Mutating a minibinder against ThiS

The target is the sulfur carrier protein ThiS from Bacillota.

Target sequence: MIKVNGHDVEWVEGLTVAALLEKLSKDDRFTYAINSTTTVMINREVIPRNDYPVRLLQEGDVILLYPQLMGG

Starting binder sequence: GEEIEVEVPKGPYAVVAVEDKESKDLILIFFDADENIINAAVLDKDNNIRPLSLDPESKGRKRVIIRHRGKKYIFTTDNGKLRIIIQ

Predicted starting complex, target first:
Amino acid sequence: MIKVNGHDVEWVEGLTVAALLEKLSKDDRFTYAINSTTTVMINREVIPRNDYPVRLLQEGDVILLYPQLMGG
Amino acid sequence: GEEIEVEVPKGPYAVVAVEDKESKDLILIFFDADENIINAAVLDKDNNIRPLSLDPESKGRKRVIIRHRGKKYIFTTDNGKLRIIIQ
């Protein structure tokens, strides 16, 4: 299991950031957080967008999805 | 005061994080493709994230002031460099 914005999400070996975002874009719990402005952090580390297709997630990772579309 | 200089990250929605070692808060500074600072947020030690307001004394998007936990952070971008002054 991994945590995404505080929710438990299934982890499988070989899961990339890009694959996670694709999966979660179809999940009503996370559609608010996934758009072209989203910052991804893993364990408090900012992940550059160019790394999404190759950055692997590990069991127990804590992921934050932060959309920059700000409500004041 | 403390002064730090780093490269401005490339690309839209790029981010720089500055840690307050006492609180473990991360101040996140967000950039557009032209080295303009467009937003700020704080991530606390418990992984709660919230937006930060830019101080009204900020002058445009290349000089931004953020006040957080009694400290004044001055972010200045110039010629690919980000200078951070903590007071």
């Amino acid at each position: 299991m991994i945590k995404v914005n505080g929710h438990d999400v299934e982890w499988v070996e070989g899961l990339t950031v890009a694959a996670l975002l694709e999966k979660l874009s179809k999940d009503d719990r996370f559609t608010y957080a996934i758009n072209s402005t989203t910052t991804v952090m893993i364990n408090r580390e900012v992940i550059p967008r160019n790394d999404y297709p190759v950055r692997l997630l590990q069991e127990g990772d804590v992921i934050l999805l932060y959309p920059q579309l700000m409500g004041g | 005061g403390e002064e730090i200089e780093v490269e401005v990250p490339k690309g839209p929605y790029a981010v720089v994080a500055v840690e307050d070692k006492e609180s473990k808060d991360l101040i996140l500074i967000f950039f557009d493709a032209d080295e303009n600072i467009i937003n700020a947020a704080v991530l606390d030690k418990d992984n709660n994230i919230r937006p930060l307001s830019l101080d009204p004394e900020s002058k445009g998007r290349k000089r931004v002031i953020i006040r957080h936990r009694g400290k004044k952070y001055i972010f200045t971008t110039d010629n690919g460099k980000l200078r951070i002054i903590i007071q």

Every structure and binding outcome here is a computed prediction, with no measurement behind it.

Trial 1. Binder L26, on strand 3, rests against target R44. Is there any binding penalty from L26Q?

Prediction: Yes, a large one. The variant has no reliable placement on the target. A polar amide may be poorly tolerated beside the nonpolar stem of the arginine. The starting design remains the incumbent, the best so far and the parent of the next trial.

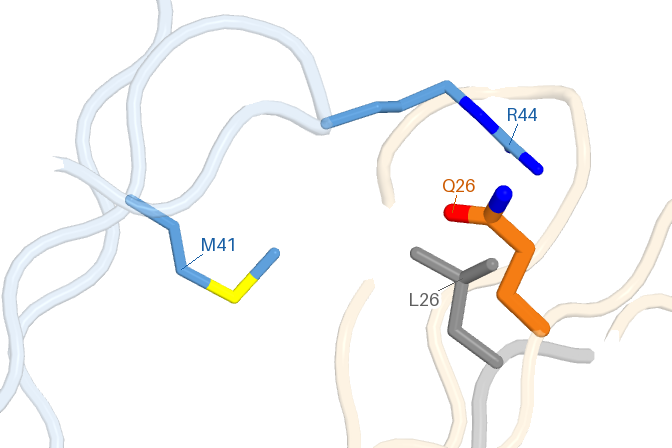
L26Q near target M41 and R44, with the old side chain gray, the new one orange and target residues blue. Each close-up shows one of several predicted models, with close polar atoms joined by dashes; the text follows the consensus of the predictions, so the two can differ.

Trial 2. Binder L43, on strand 4, touches target M41 and R44. Should we expect L43W to leave binding intact, or change it?

Prediction: Change it, for the worse. The bound arrangement becomes uncertain, perhaps because a rigid indole is too large for the space leucine fills.

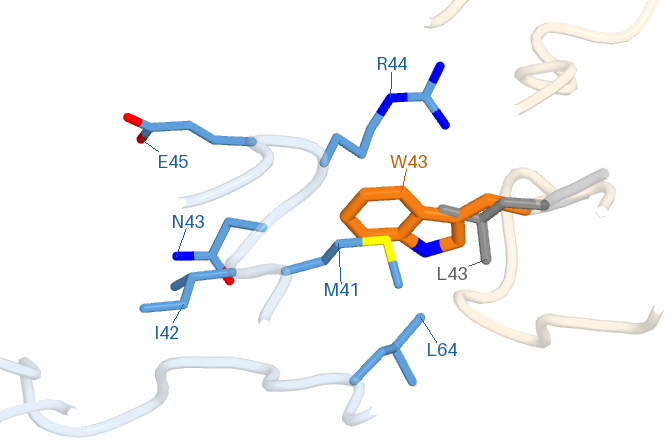
L43W among target residues including M41, R44 and L64.

Trial 3. Binder S53 lies in a loop with no lasting target contact. Would dropping S53A from the panel mean missing a better predicted binder?

Prediction: No, it binds about the same. Alanine makes no stable contact either, so the hydroxyl seems dispensable here. The mutation is not carried forward.

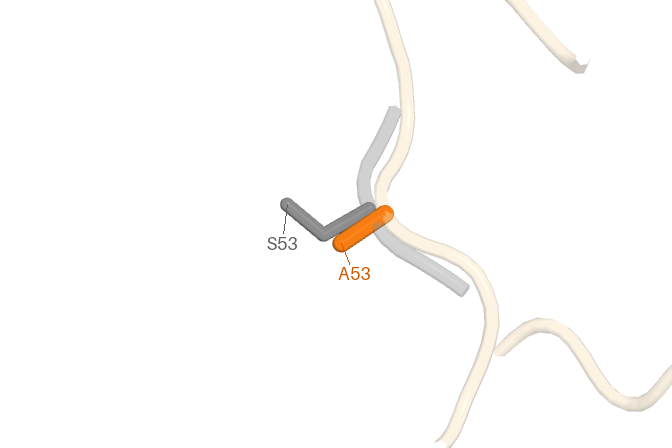
S53A, with no target residue close enough to draw.

Trial 4. Binder Y13 (strand 2) lies against target T37 and Q68, binder L28 (strand 3) meets target M41, and binder D44 (strand 4) has a backbone hydrogen bond to target R44. Is Y13F + L28S + D44T positive, negative or null for affinity?

Prediction: Strongly negative, most likely. No dependable complex emerges. Serine may remove useful nonpolar surface beside the target methionine, but the blame cannot be assigned to one mutation.

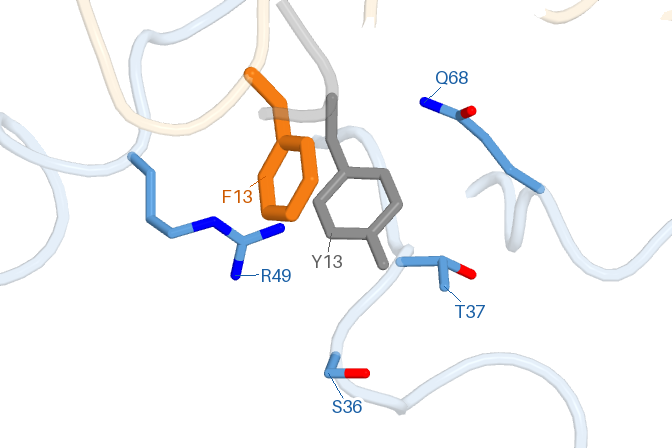
Y13F laid onto the earlier design's pose, near target S36, T37, R49 and Q68.

Trial 5. Does L43F, replacing the strand 4 leucine that meets target M41 and R44, carry a binding penalty?

Prediction: Yes, it does. Phenylalanine keeps both contacts and reaches target L64, but binder N47 loses its hydrogen bond to target R44. As with tryptophan, aromatic bulk may crowd this site, here at the expense of a neighboring polar contact.

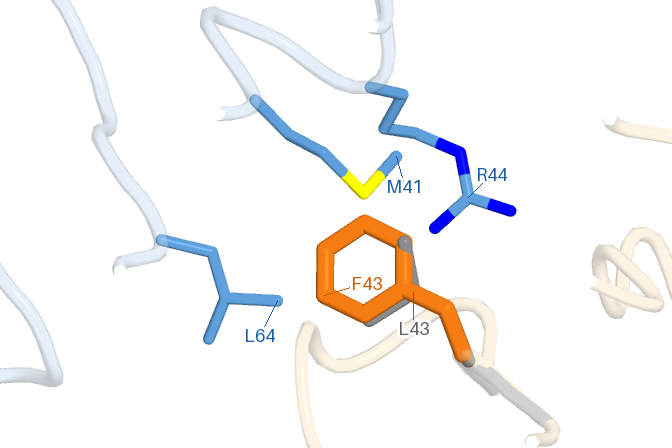
L43F beside target M41, R44 and L64.

Trial 6. L26P replaces the strand 3 leucine lying against target R44. Should binding stay intact, or change?

Prediction: It changes, much for the worse, and the binder cannot be placed with confidence. Proline lacks a backbone amide hydrogen and restricts backbone angles, so it probably distorts the strand.

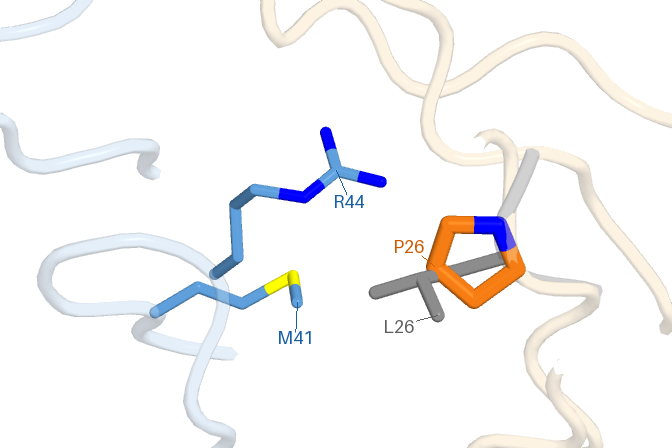
L26P laid onto the earlier design's pose, near target M41 and R44.

Trial 7. Binder N47, on strand 5, hydrogen bonds to target R44. Would discarding N47G mean overlooking a predicted gain?

Prediction: No, discard it; binding declines sharply. There is no trustworthy bound structure to inspect. Glycine removes the amide that can partner the arginine and also loosens the backbone, and either could matter.

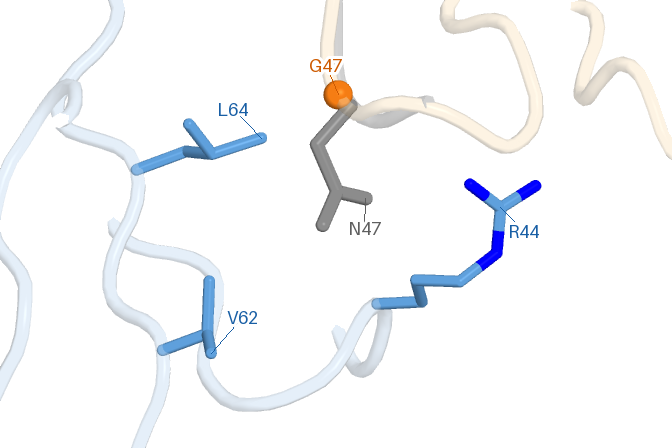
N47G laid onto the earlier design's pose, near target R44, V62 and L64.

Trial 8. On strand 3, binder L28 touches target M41 and binder F30 touches target Y66 and Q68, while binder N47 on strand 5 bonds to target R44. How does L28E + F30W + N47H rate for affinity: positive, negative or null?

Prediction: Very negative, most likely, with no convincing binding mode. A charge on a nonpolar patch, a larger ring and an altered partner for the arginine are all plausible causes that this trial cannot separate.

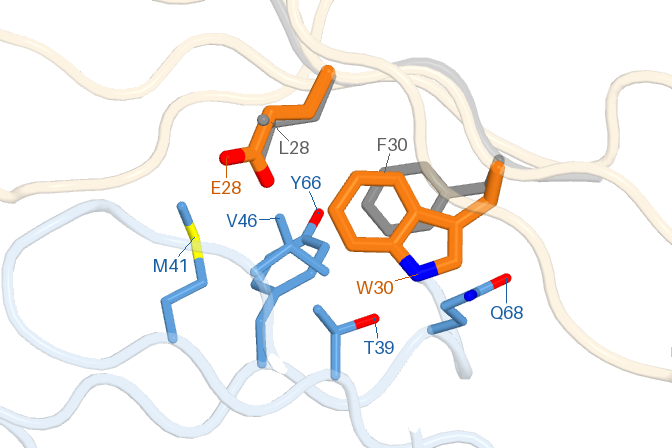
F30W and L28E laid onto the earlier design's pose, near target T39, M41, V46, Y66 and Q68.

Trial 9. The ring of binder F30, on strand 3, sits against target Y66 and Q68. Any binding penalty from F30K?

Prediction: None; it is a bonus, and F30K enters the incumbent. Lysine still lies against target Y66 and Q68, and adds hydrogen bonds to target T39 and the backbone of target T37 and Y66. Its carbon chain apparently stands in for the ring, while its amino group satisfies oxygens that phenylalanine cannot. Binder Y13 also gains a backbone hydrogen bond to target T39, and binder V15 and L28 reach target Y66, although binder L43 loses contact with target R44.

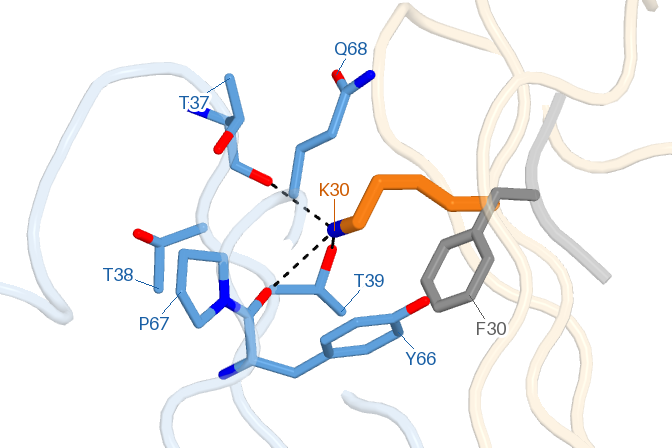
F30K among target T37, T39, Y66 and Q68.

Trial 10. Binder A17 (strand 2) grazes target V46, binder L28 (strand 3) covers target M41 and Y66, and binder D44 (strand 4) has a backbone hydrogen bond to target R44. Should we expect A17L + L28M + D44N to preserve binding, or alter it?

Prediction: Alter it, greatly for the worse. Binder L17 meets target M41 and V46, binder M28 adds target L64, and binder N44 keeps the backbone bond. Yet binder L43 leaves target M41, and binder N47 loses its bond to target R44. Together, the new side chains may displace contacts more useful than those they add.

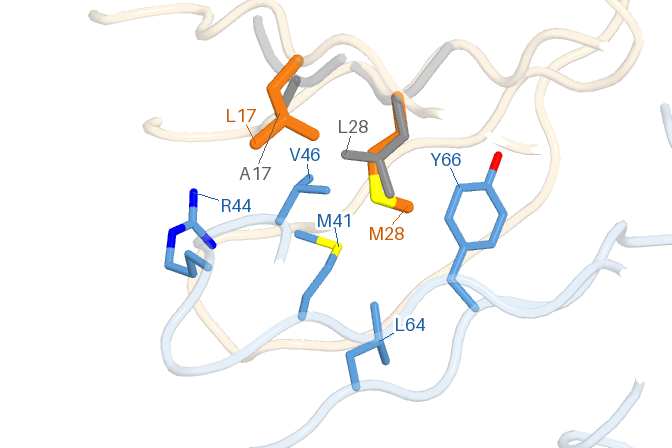
L28M and A17L near target M41, R44, V46, L64 and Y66.

Trial 11. L26A shortens the strand 3 side chain that leans on target R44. Would leaving it out mean missing a better predicted binder?

Prediction: No, binding is about the same, and the incumbent stands. Alanine only brushes the arginine, and binder I49 loses target L64. In possible compensation, binder E19 forms a salt bridge with target R44, binder L43 touches that arginine again, and binder I38 gains a backbone hydrogen bond to target Q68. The results with glutamine and proline therefore seem to reflect what they introduce more than the loss of leucine.

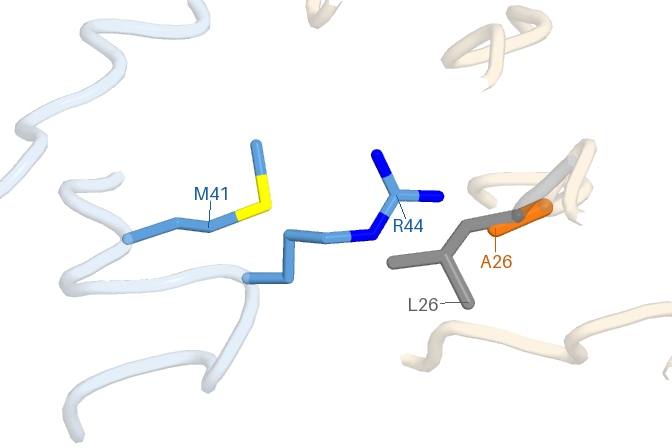
L26A beside target M41 and R44.

Trial 12. Binder I38 (strand 4) just reaches target Q68. On strand 5, binder I49 contacts target L64 and Y66, and binder R50 has no persistent target partner. Is I38F + I49V + R50M positive, negative or null for affinity?

Prediction: Most likely negative, by a wide margin. The complex is too uncertain to read. Valine might leave a gap over the target's nonpolar surface, but either accompanying mutation could also be responsible.

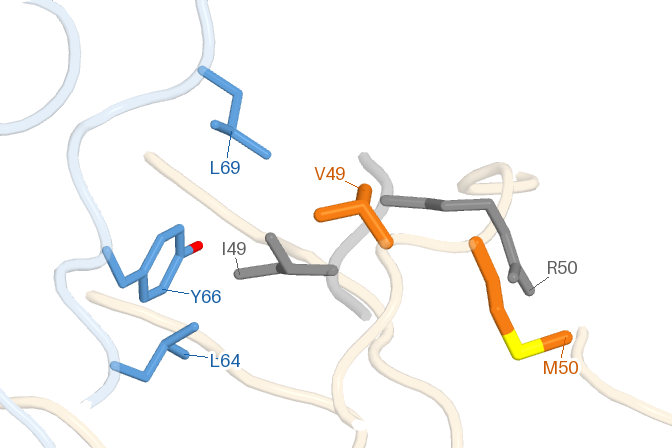
I49V and R50M laid onto the earlier design's pose, near target L64, Y66 and L69.

Trial 13. Binder V15, on strand 2, nestles against target T39, V46 and Y66. Does V15T cost any binding?

Prediction: No, binding improves, and V15T joins F30K in the incumbent. Threonine retains those contacts and hydrogen bonds to target T39. The likely advantage is a hydroxyl delivered with almost no change in shape. Farther away, binder P51 meets target G71, and binder S53 bonds to the backbone of target G72.

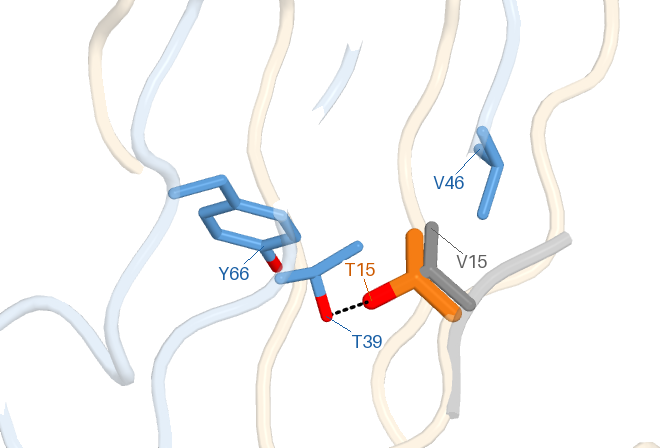
V15T beside target T39, V46 and Y66.

Trial 14. Binder L52, in a loop, makes glancing contact with target G72. Should L52F leave binding as it is, or change it?

Prediction: Change it, for the worse. Phenylalanine also only skims that glycine, while binder I49 loses a contact with target L69 and binder S53 loses its bond to target G72. The effect seems indirect, perhaps a shift against the target's tail.

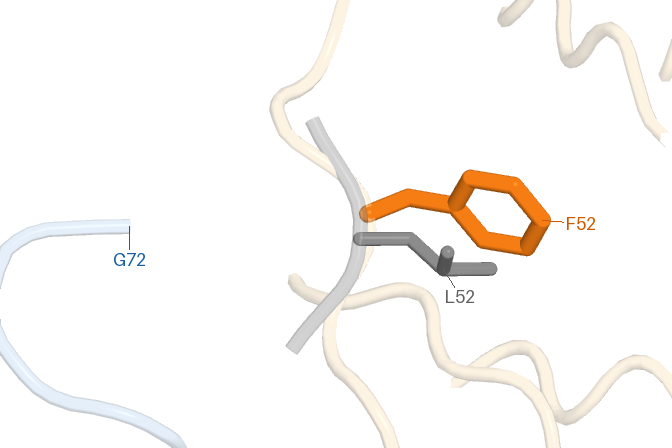
L52F near target G72.

Trial 15. Binder I49, on strand 5, lies against target Y66 and L69. Would dropping I49M mean passing up a predicted improvement?

Prediction: Yes, keep it; it binds better and becomes part of the incumbent. Methionine touches the same residues, and the bond from binder S53 to target G72 disappears, so the contacts do not explain the gain. A flexible, unbranched chain may simply fit better.

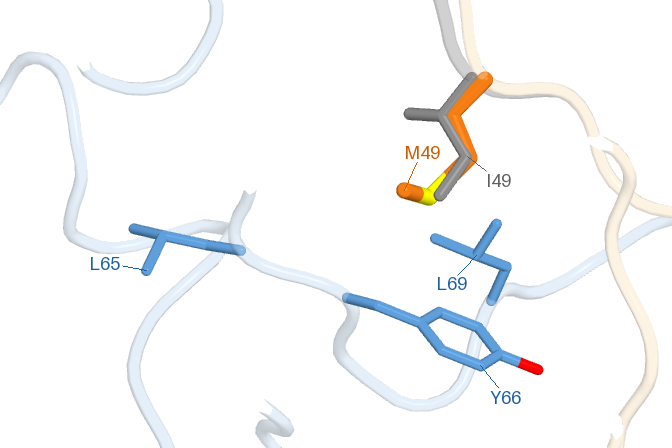
I49M beside target L65, Y66 and L69.

Trial 16. Binder T15, on strand 2, hydrogen bonds to target T39 and fits against target T39, V46 and Y66. Would you rate T15I positive, negative or null for affinity?

Prediction: Heavily negative, most likely. Isoleucine keeps the packing and reaches target M41, but cannot make the hydrogen bond. Since valine also lacks that bond, extra bulk may compound the loss.

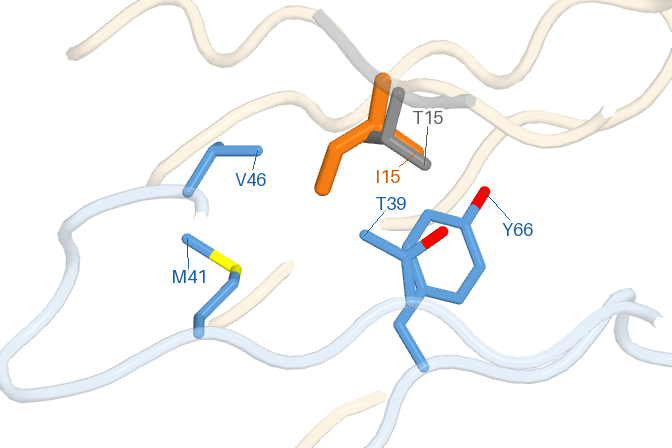
T15I among target T39, M41, V46 and Y66.

Trial 17. Binder K24 (strand 3) has a backbone hydrogen bond to target R44, binder A40 (strand 4) lightly touches target Y66, and binder G60 sits in a loop without regular target contact. Is there a binding penalty from K24L + A40M + G60S?

Prediction: None; binding gains, and all three pass into the incumbent. Binder L24 keeps the backbone bond, M40 still only grazes the target, and S60 remains unengaged. Binder N39 acquires a backbone hydrogen bond to target Y66, which suggests better seating of strand 4, though no single mutation can take the credit.

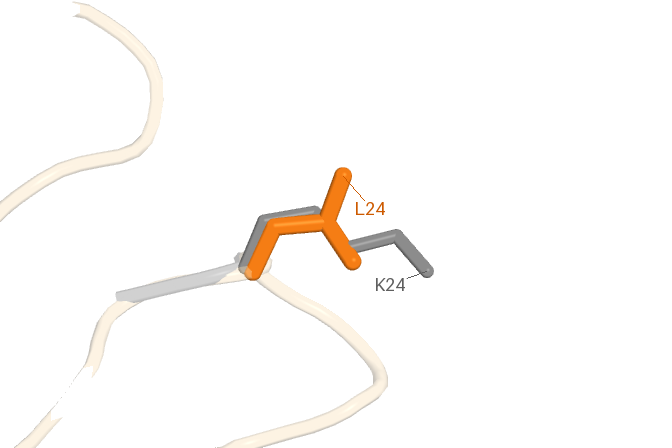
K24L, with no target residue close enough to draw.

Trial 18. Binder L28 (strand 3) rests on target M41 and Y66. Among the binder's loop residues, S53 brushes target G72 and L54 has no consistent target contact. Should we expect L28K + S53H + L54Q to leave binding intact, or change it?

Prediction: Change it, far for the worse, leaving no credible bound arrangement. Burying lysine against methionine and tyrosine is a reasonable suspect, but the loop mutations cannot be cleared.

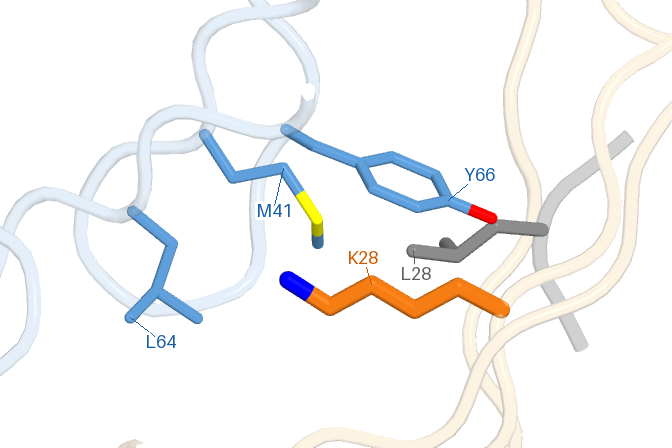
L28K near target M41, L64 and Y66.

Trial 19. Binder D25, on strand 3, makes only faint contact with target R44. Would omitting D25E mean missing a better predicted binder?

Prediction: No, it binds about as well, and the incumbent is unchanged. The longer acid still scarcely reaches the arginine, which may explain the lack of benefit. Binder L43 loses contact with target M41 at no evident cost.

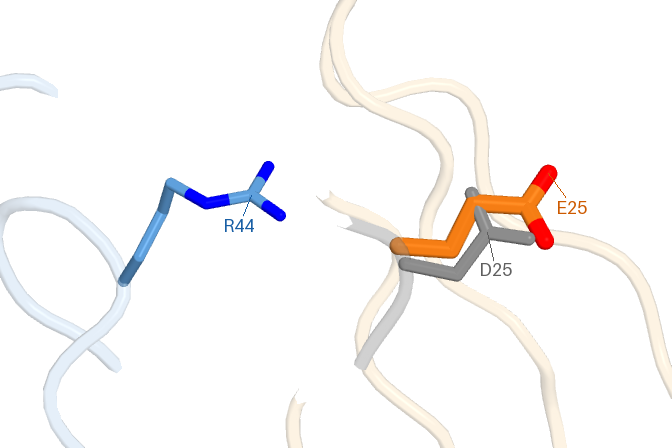
D25E near target R44.

The best design overall carries V15T + K24L + F30K + A40M + I49M + G60S. It is predicted to bind far better than the start, with a confidently modelled interface.

Final binder sequence: GEEIEVEVPKGPYATVAVEDKESLDLILIKFDADENIINMAVLDKDNNMRPLSLDPESKSRKRVIIRHRGKKYIFTTDNGKLRIIIQ

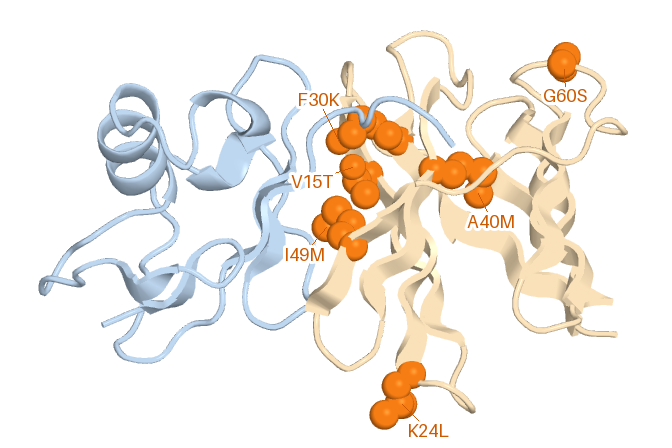
The final complex, with the target pale blue, the binder pale orange and side chains that differ from the start as orange spheres.

The predictions favor a binder whose strands cover target M41, L64, Y66 and L69 with nonpolar, nonaromatic side chains: binder L28, A41, L43 and M49, with P51 along the target's tail. Beside this patch they favor well-placed hydrogen bond donors, namely a compact threonine at binder position 15 for target T39, and a lysine at position 30 for target T39 and the nearby backbone. Binder N47 supplies an amide for target R44, and backbone hydrogen bonds from binder positions 13, 24, 38, 39 and 44 further tie the chains together.

The predictions argue against aromatic rings at binder position 43, phenylalanine at 52, isoleucine at 15, glycine at 47, and glutamine or proline at 26, where alanine is tolerated. Replacing binder L28 also looks risky, although that evidence comes only from combined mutations. Extra packing is not expected to help when it costs the hydrogen bond to target T39 or R44.